The site considered here, on ribosome-binding factor A from Clostridia, posed a problem of mixed chemistry. Nonpolar side chains on its strands and along a helix lay among charged residues and exposed backbone, so a binder had to cover them without depriving polar groups of partners. The binder was a 94-residue minibinder that faced the site with two helices. All structures were computed, and every statement about binding came from a prediction of the interface, not a measurement.

Target sequence: MPNYRGGRINEEFKREISNIIQNEIKDPRLTAMISVTDVKVTKDLKYAKVYVSIFSTKEEEKKDNFTALKSASGFIRKILGQRINVRHNPEILFELDDSINYAMHIDELIQKVKDK

Starting binder sequence: QPPSRVSEENFQLALEAFLRLIDRAEILIEIVRDLRRDGRDPSAAEELLRLLLRLAQKVLVLYRTNAQADNPEQVRNVREMERLLREVRAEAAQ

Structure prediction before any mutation:
């Protein structure tokens, strides 16, 4: 029976990275609500693409928080190497998950379908 | 214990966004029912309803991930958000 390793490693990384962001990063720029929405680790373990949602009352705060996350990539990688047993410790690449932005326009979309 | 890095304003904003998504999802459920009753194509409204429910789930996860276990208001809000989303999903399936 084949080993379903790909999904397990992605979920393990997602859990650990979420914990590090919430509890281990001490950058004062991290003031927004942040969650890791997905992690995709490449088969060769060179990269972990980390998708994050960032939610704030202010666009500037959102941008500052994303910059702070990117600057913490090396720190996150170091802690992951201590916590996850893998042959190679991947480089952390952050991507912004913008899907929550649709909430800002929802009334326009509803009116469109209601008028039909 | 260190204070939360996330302001109460951001928690309130996320809660309000979630509640708005739930309210709009309930409106869309009724729109879908009206279109079906009238023999009209509900597919655009159904797609938007699915989007709203996915967005509500994402906002719930965001709130829950940042909520502090020692803040009873935030814990209650997580439980209420989970209940509301569960109920709207059940209503949408009818």
């Amino acid at each position: 029976m084949p080993n379903y390793r790909g999904g397990r490693i992605n979920e393990e990384f997602k859990r650990e990275i979420s914990n590090i962001i919430q509890n281990e990063i001490k950058d004062p720029r991290l003031t927004a609500m942040i969650s890791v929405t997905d992690v995709k680790v490449t088969k060769d373990l060179k990269y972990a693409k980390v998708y994050v949602s960032i939610f704030s009352t202010k666009e500037e705060e959102k941008k500052d928080n994303f910059t702070a996350l990117k600057s913490a990539s090396g720190f996150i990688r170091k802690i992951l190497g201590q916590r996850i047993n893998v042959r190679h410790n991947p480089e952390i690449l952050f991507e912004l998950d913008d899907s929550i932005n649709y909430a800002m326009h929802i009334d326009e979309l509803i009116q469109k379908v209601k008028d039909k | 214990q260190p204070p939360s890095r996330v302001s109460e304003e951001n928690f309130q904003l996320a809660l309000e966004a979630f509640l708005r998504l739930i309210d709009r999802a309930e409106i869309l459920i009724e729109i879908v029912r009206d279109l079906r009753r009238d023999g009209r194509d509900p597919s655009a409204a159904e797609e938007l309803l699915r989007l709203l429910l996915r967005l509500a789930q994402k906002v719930l996860v965001l709130y829950r991930t940042n909520a502090q276990a020692d803040n009873p208001e935030q814990v209650r809000n997580v439980r209420e958000m989970e209940r509301l989303l569960r109920e709207v999903r059940a209503e949408a399936a009818q």

Each design was made from, and compared with, the reference: the best design up to that point, initially the starting binder. Mutated positions always refer to the binder.

For binding to the target, R to T at position 5 was predicted to be neutral. The loop arginine had lain against target L30 and hydrogen-bonded to Q22 and the A32 backbone. Threonine bonded to the target's L30 backbone instead, perhaps a fair exchange, and the reference was unchanged.

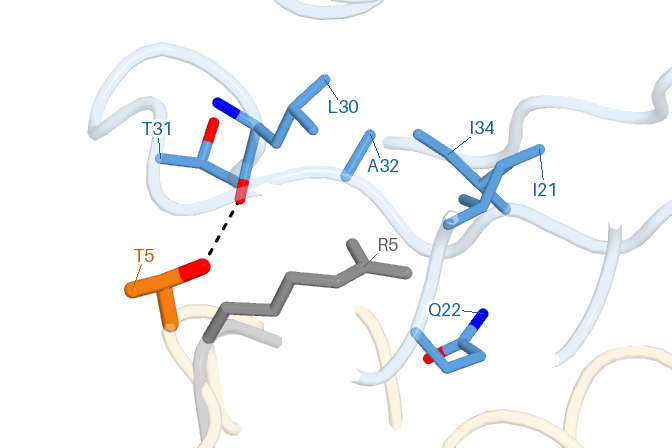
R to T at position 5 near target Q22, L30 and A32, with the old side chain gray, the new one orange and target residues blue. Dashes in these pictures mark polar contacts in a single prediction; a bond that most other predictions lack is treated as absent in the text.

Incorporating T to R at position 65 with N to L at position 66 greatly reduced predicted affinity. On the second helix, threonine had touched target Q22 and S35, while asparagine met M33 and hydrogen-bonded to the I34 backbone. Leucine's side chain cannot make that bond, but the mutant could not be placed reliably, so the cause remained uncertain. The pair was discarded.

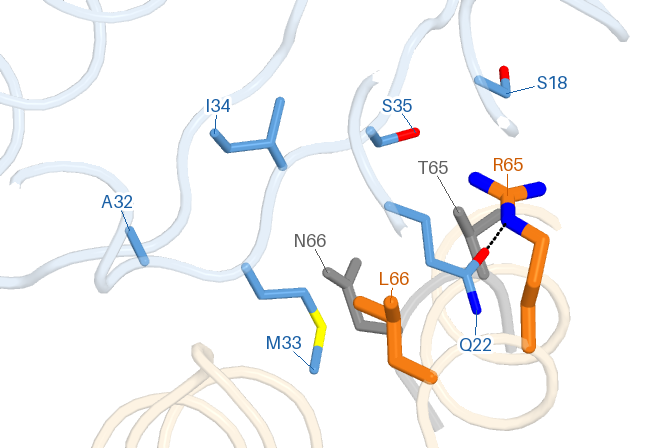
T to R at position 65 and N to L at position 66, with target Q22, M33, I34 and S35.

Swapping L to A at position 13 gave a stronger predicted binder, which became the reference. This first-helix leucine had touched target F55, S56 and T57, whereas alanine met only F55. Elsewhere, binder R5 gained a bond to the target's L30 backbone, and binder K58 left target I100. The smaller residue may have eased crowding against the target loop.

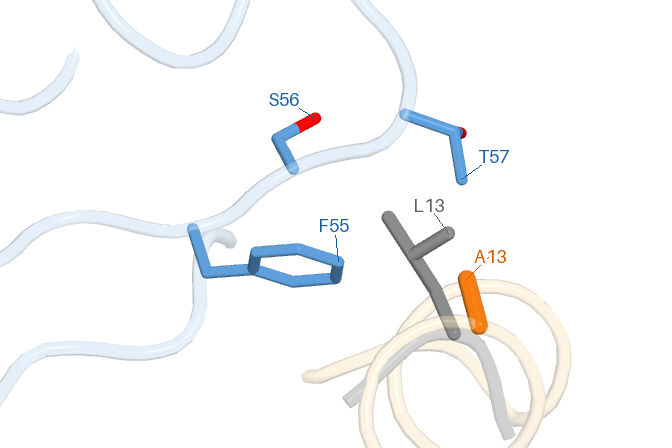
L to A at position 13, with target F55, S56 and T57.

The mutation Q to S at position 1 was neutral for modelled binding and was not kept. Neither residue at this end of the chain engaged the target consistently.

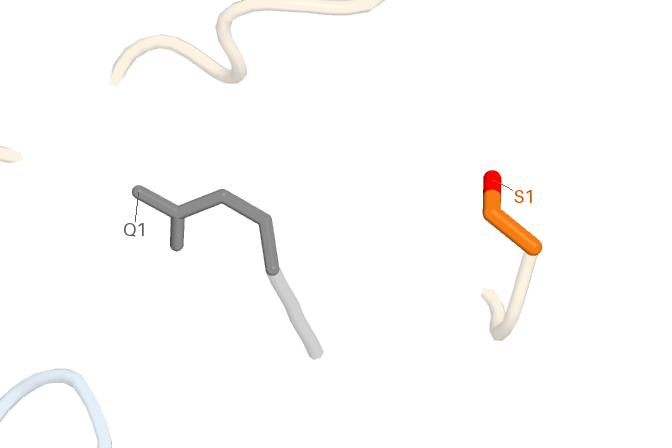
Q to S at position 1, with the old binder overlaid on the new pose and no target residue near enough to draw.

Introducing V to T at position 61 did not alter expected affinity, and the reference stood. Valine on the second helix had made no lasting contact, and the similarly sized threonine only grazed target S35.

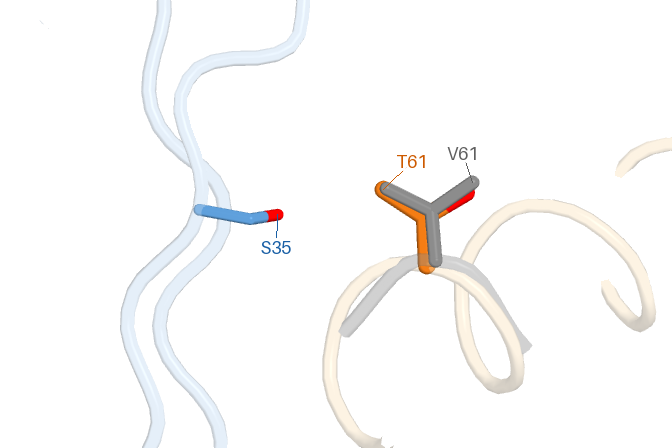
V to T at position 61, with target S35.

Changing A to M at position 17 left the binder stronger in prediction, and this design became the reference. Alanine had made no persistent contact, but methionine reached from the first helix to target F55, I100 and A103. Its flexible, nonpolar chain probably filled space between the target's strand and helix. Binder R20 also gained a salt bridge to target D107, and binder L55 reached target A103.

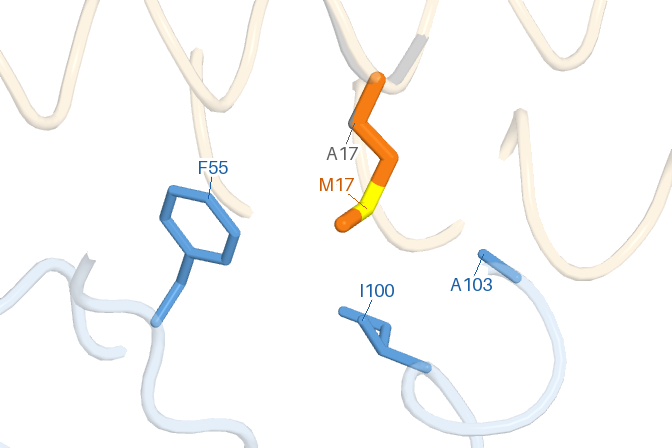
A to M at position 17, with target F55, I100 and A103.

Together, V to L at position 6 and L to D at position 62 were highly detrimental to computed binding and were dropped. The loop leucine kept target M33 and added A32. On the second helix, binder L62 had covered target M33, I34, S35, S53 and F55; aspartate hydrogen-bonded to S35 but lost I34 and S53. Binder E9 and N10 also lost hydrogen bonds to target T57. Burying a charge on a largely nonpolar patch was the likely cost, although neither mutation was tested alone.

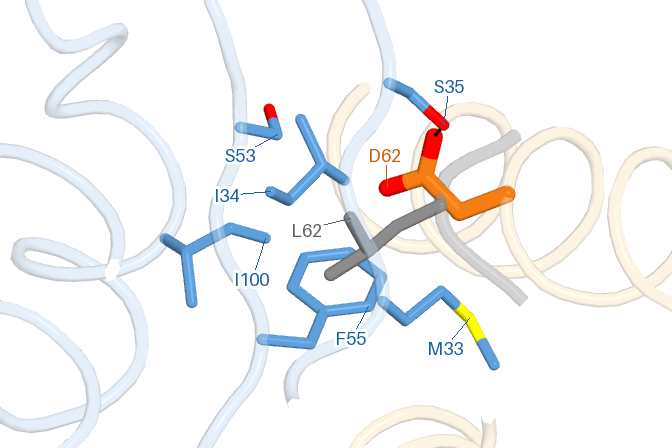
L to D at position 62, with target M33, I34, S35, S53 and F55.

Incorporating A to R at position 45 left predicted affinity about the same and was not adopted. Both residues merely brushed target V113 from the second helix. Binder R5 gained a bond to the target's I21 backbone, while contacts with target I110, K114 and K116 were lost elsewhere.

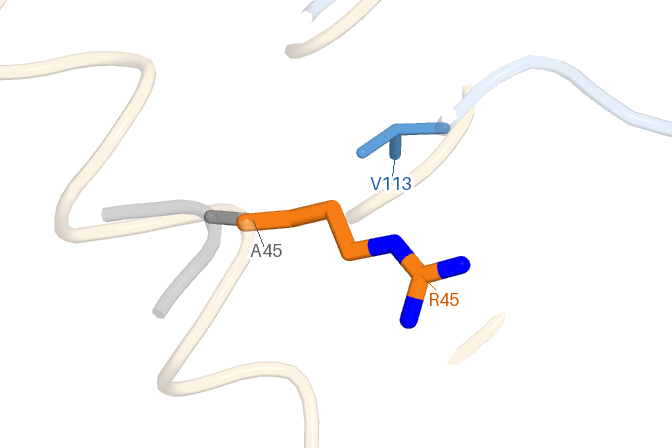
A to R at position 45, with target V113.

Swapping I to W at position 31 produced an equally good modelled binder, so the reference remained. Tryptophan on the first helix added target V113 to isoleucine's contact with K114. Losses elsewhere, involving target I106, D107 and I110, may have offset the larger ring's reach.

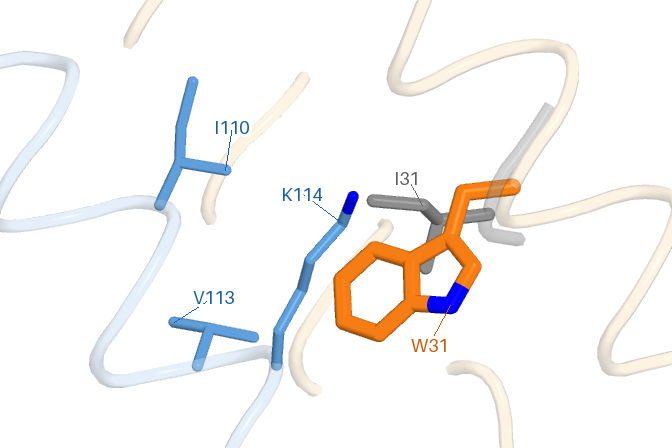
I to W at position 31, with target I110, V113 and K114.

For predicted binding, R to K at position 24 was neutral and was not retained. Lysine preserved this first-helix residue's salt bridge to target D107 and its packing against I106 and I110, suggesting that either long, positive side chain served.

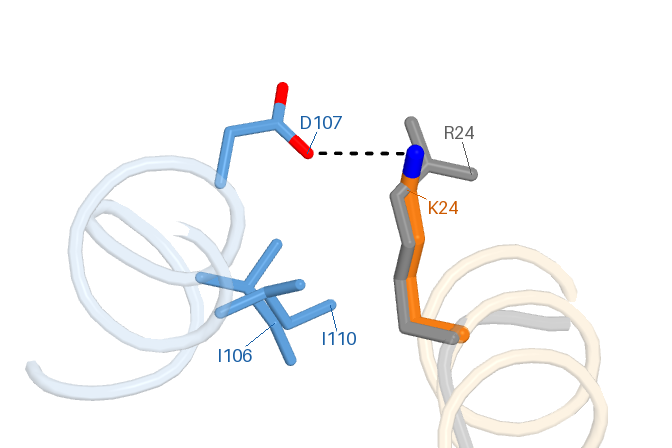
R to K at position 24, with target I106, D107 and I110.

Introducing Q to W at position 1 did not shift computed affinity or displace the reference. Glutamine had only skimmed target N23, and tryptophan found no stable partner.

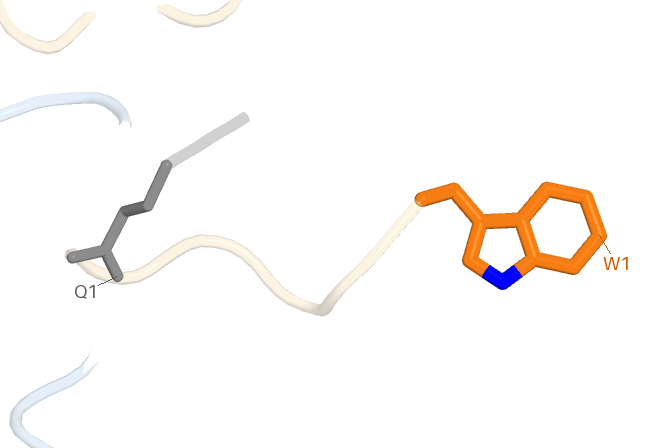
Q to W at position 1, with the old binder superposed on the new pose and no target residue in drawing range.

Combining R to M at position 20 with R to V at position 40 gave a comparable predicted binder, and neither was carried forward. Position 20, on the first helix, traded its salt bridge with target D107 for contact with A103, which binder L55 relinquished. The loop valine lost arginine's bond to the target's K116 backbone. These polar links were apparently dispensable, or else compensated.

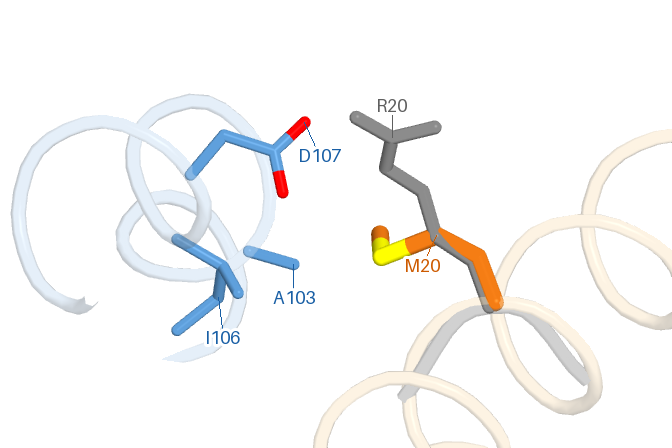
R to M at position 20, with target A103, I106 and D107.

The mutation L to K at position 21 was neutral for modelled binding and was set aside. Leucine on the first helix had rested against target I106, whereas lysine scarcely reached I100. Other binder residues gained contacts with target I100 and V113 and lost some with S53 and A103, possibly balancing out.

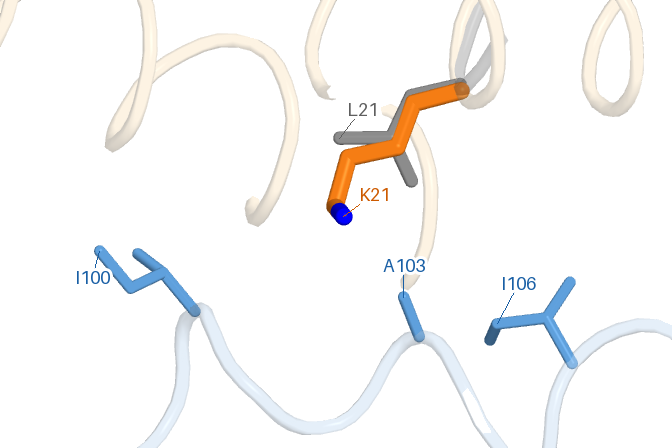
L to K at position 21, with target I100, A103 and I106.

Incorporating Q to H at position 1 left expected affinity, and the reference, unchanged. Histidine lacked glutamine's faint contact with target N23, and binder V59 parted from target I100 at no evident cost.

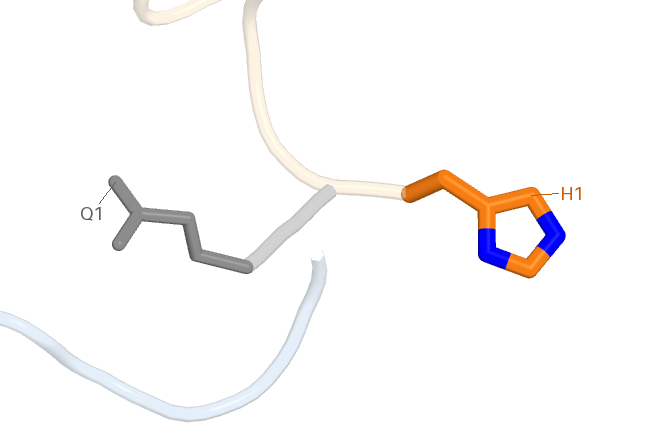
Q to H at position 1, with the old binder laid over the new pose and no target residue close enough to show.

Swapping N to F at position 66 made a weaker predicted binder, so asparagine stayed. Phenylalanine lay against target M33 and I34 but could not reproduce the hydrogen bond to the I34 backbone. Although binder T65 gained a backbone hydrogen bond with target Q22, binder L62 lost target S53 and F55, and binder V59 lost target I100. Both the missing bond and the added bulk may have mattered.

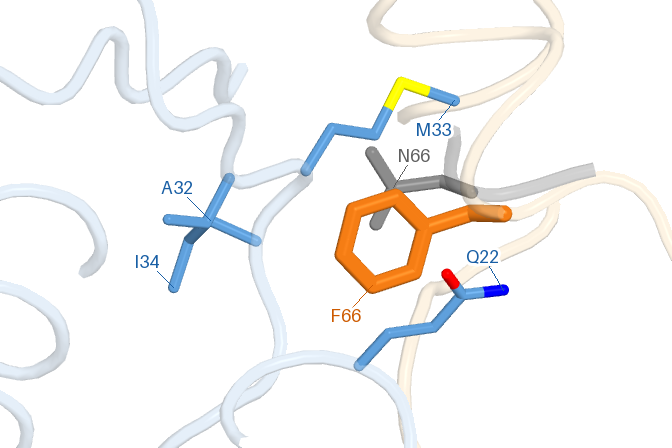
N to F at position 66, with target Q22, A32, M33 and I34.

For computed binding, L to H at position 55 was strongly detrimental and was rejected. Leucine on the second helix had packed against target Y102 and A103; histidine met S99 and Y102. Binder M17 lost target I100, though contacts with target Y102 and V113 appeared elsewhere. A polar ring may have suited this nonpolar stretch poorly, but the contacts did not explain the size of the loss.

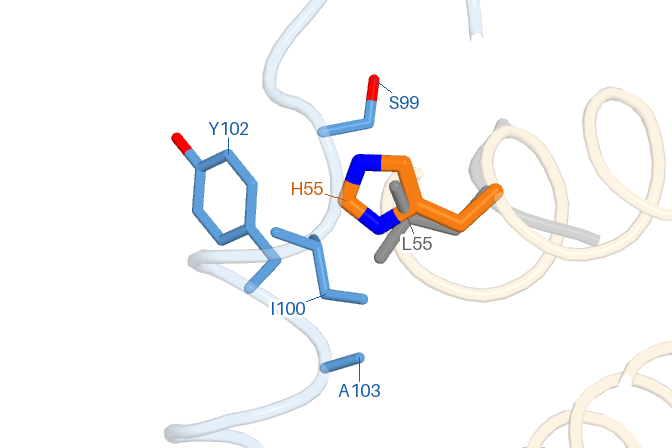
L to H at position 55, with target S99, I100, Y102 and A103.

Incorporating R to F at position 20 with L to F at position 35 boosted predicted affinity, giving a new reference. Binder F20 replaced the salt bridge with packing against target I106 and D107, and binder F35 reached target V113, where leucine had made no regular contact. Binder L48 and L55 lost target V113 and A103, respectively. The rings plausibly extended the first helix's cover of the target helix, but neither could be credited alone.

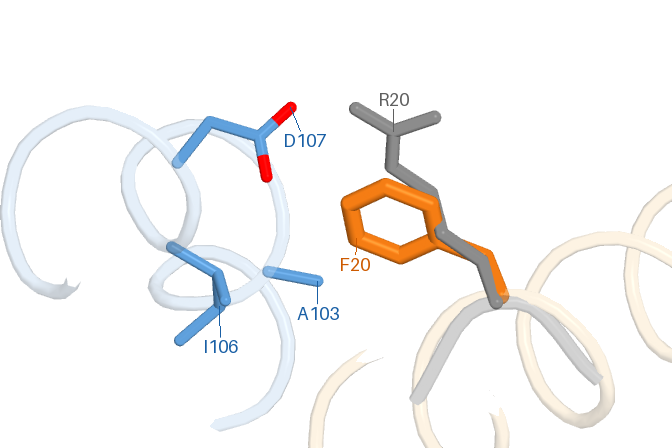
R to F at position 20, with target A103, I106 and D107.

This design was the best overall and ranked far above the start, with a confidently predicted interface. It carried L to A at position 13, A to M at position 17, R to F at position 20 and L to F at position 35.

Final binder sequence: QPPSRVSEENFQAALEMFLFLIDRAEILIEIVRDFRRDGRDPSAAEELLRLLLRLAQKVLVLYRTNAQADNPEQVRNVREMERLLREVRAEAAQ

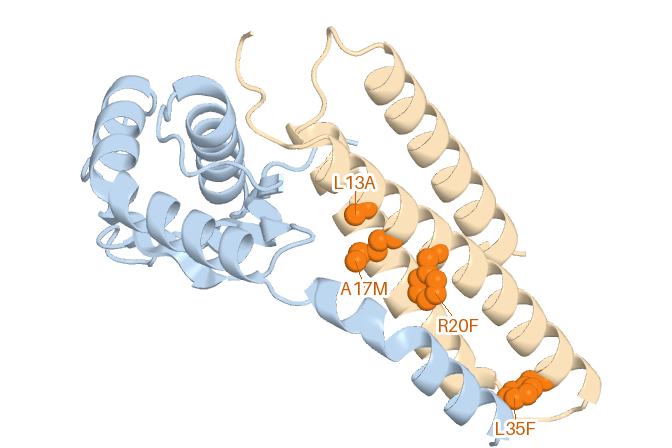
The final complex, with the target pale blue, the binder pale orange and side chains that differ from the start as orange spheres.

Overall, the predictions favored a nonpolar binding face edged by polar contacts. Near target F55, they preferred a small residue at binder position 13 and a longer nonpolar one at 17. Along the target helix, they favored aromatic rings at binder positions 20 and 35, taken together, and accepted arginine or lysine at 24, opposite target D107. On the binder's second helix, they favored leucine at 55 against target Y102, leucine at 62 over the target strands, and asparagine at 66 to bond with the target's I34 backbone. The substitutions to avoid were a polar ring at 55, a bulky nonpolar residue at 66 and, on the evidence of a paired mutation, a negative charge at 62. Binder positions 1, 5, 21, 31, 45 and 61 tolerated the mutations tried, with no predicted gain.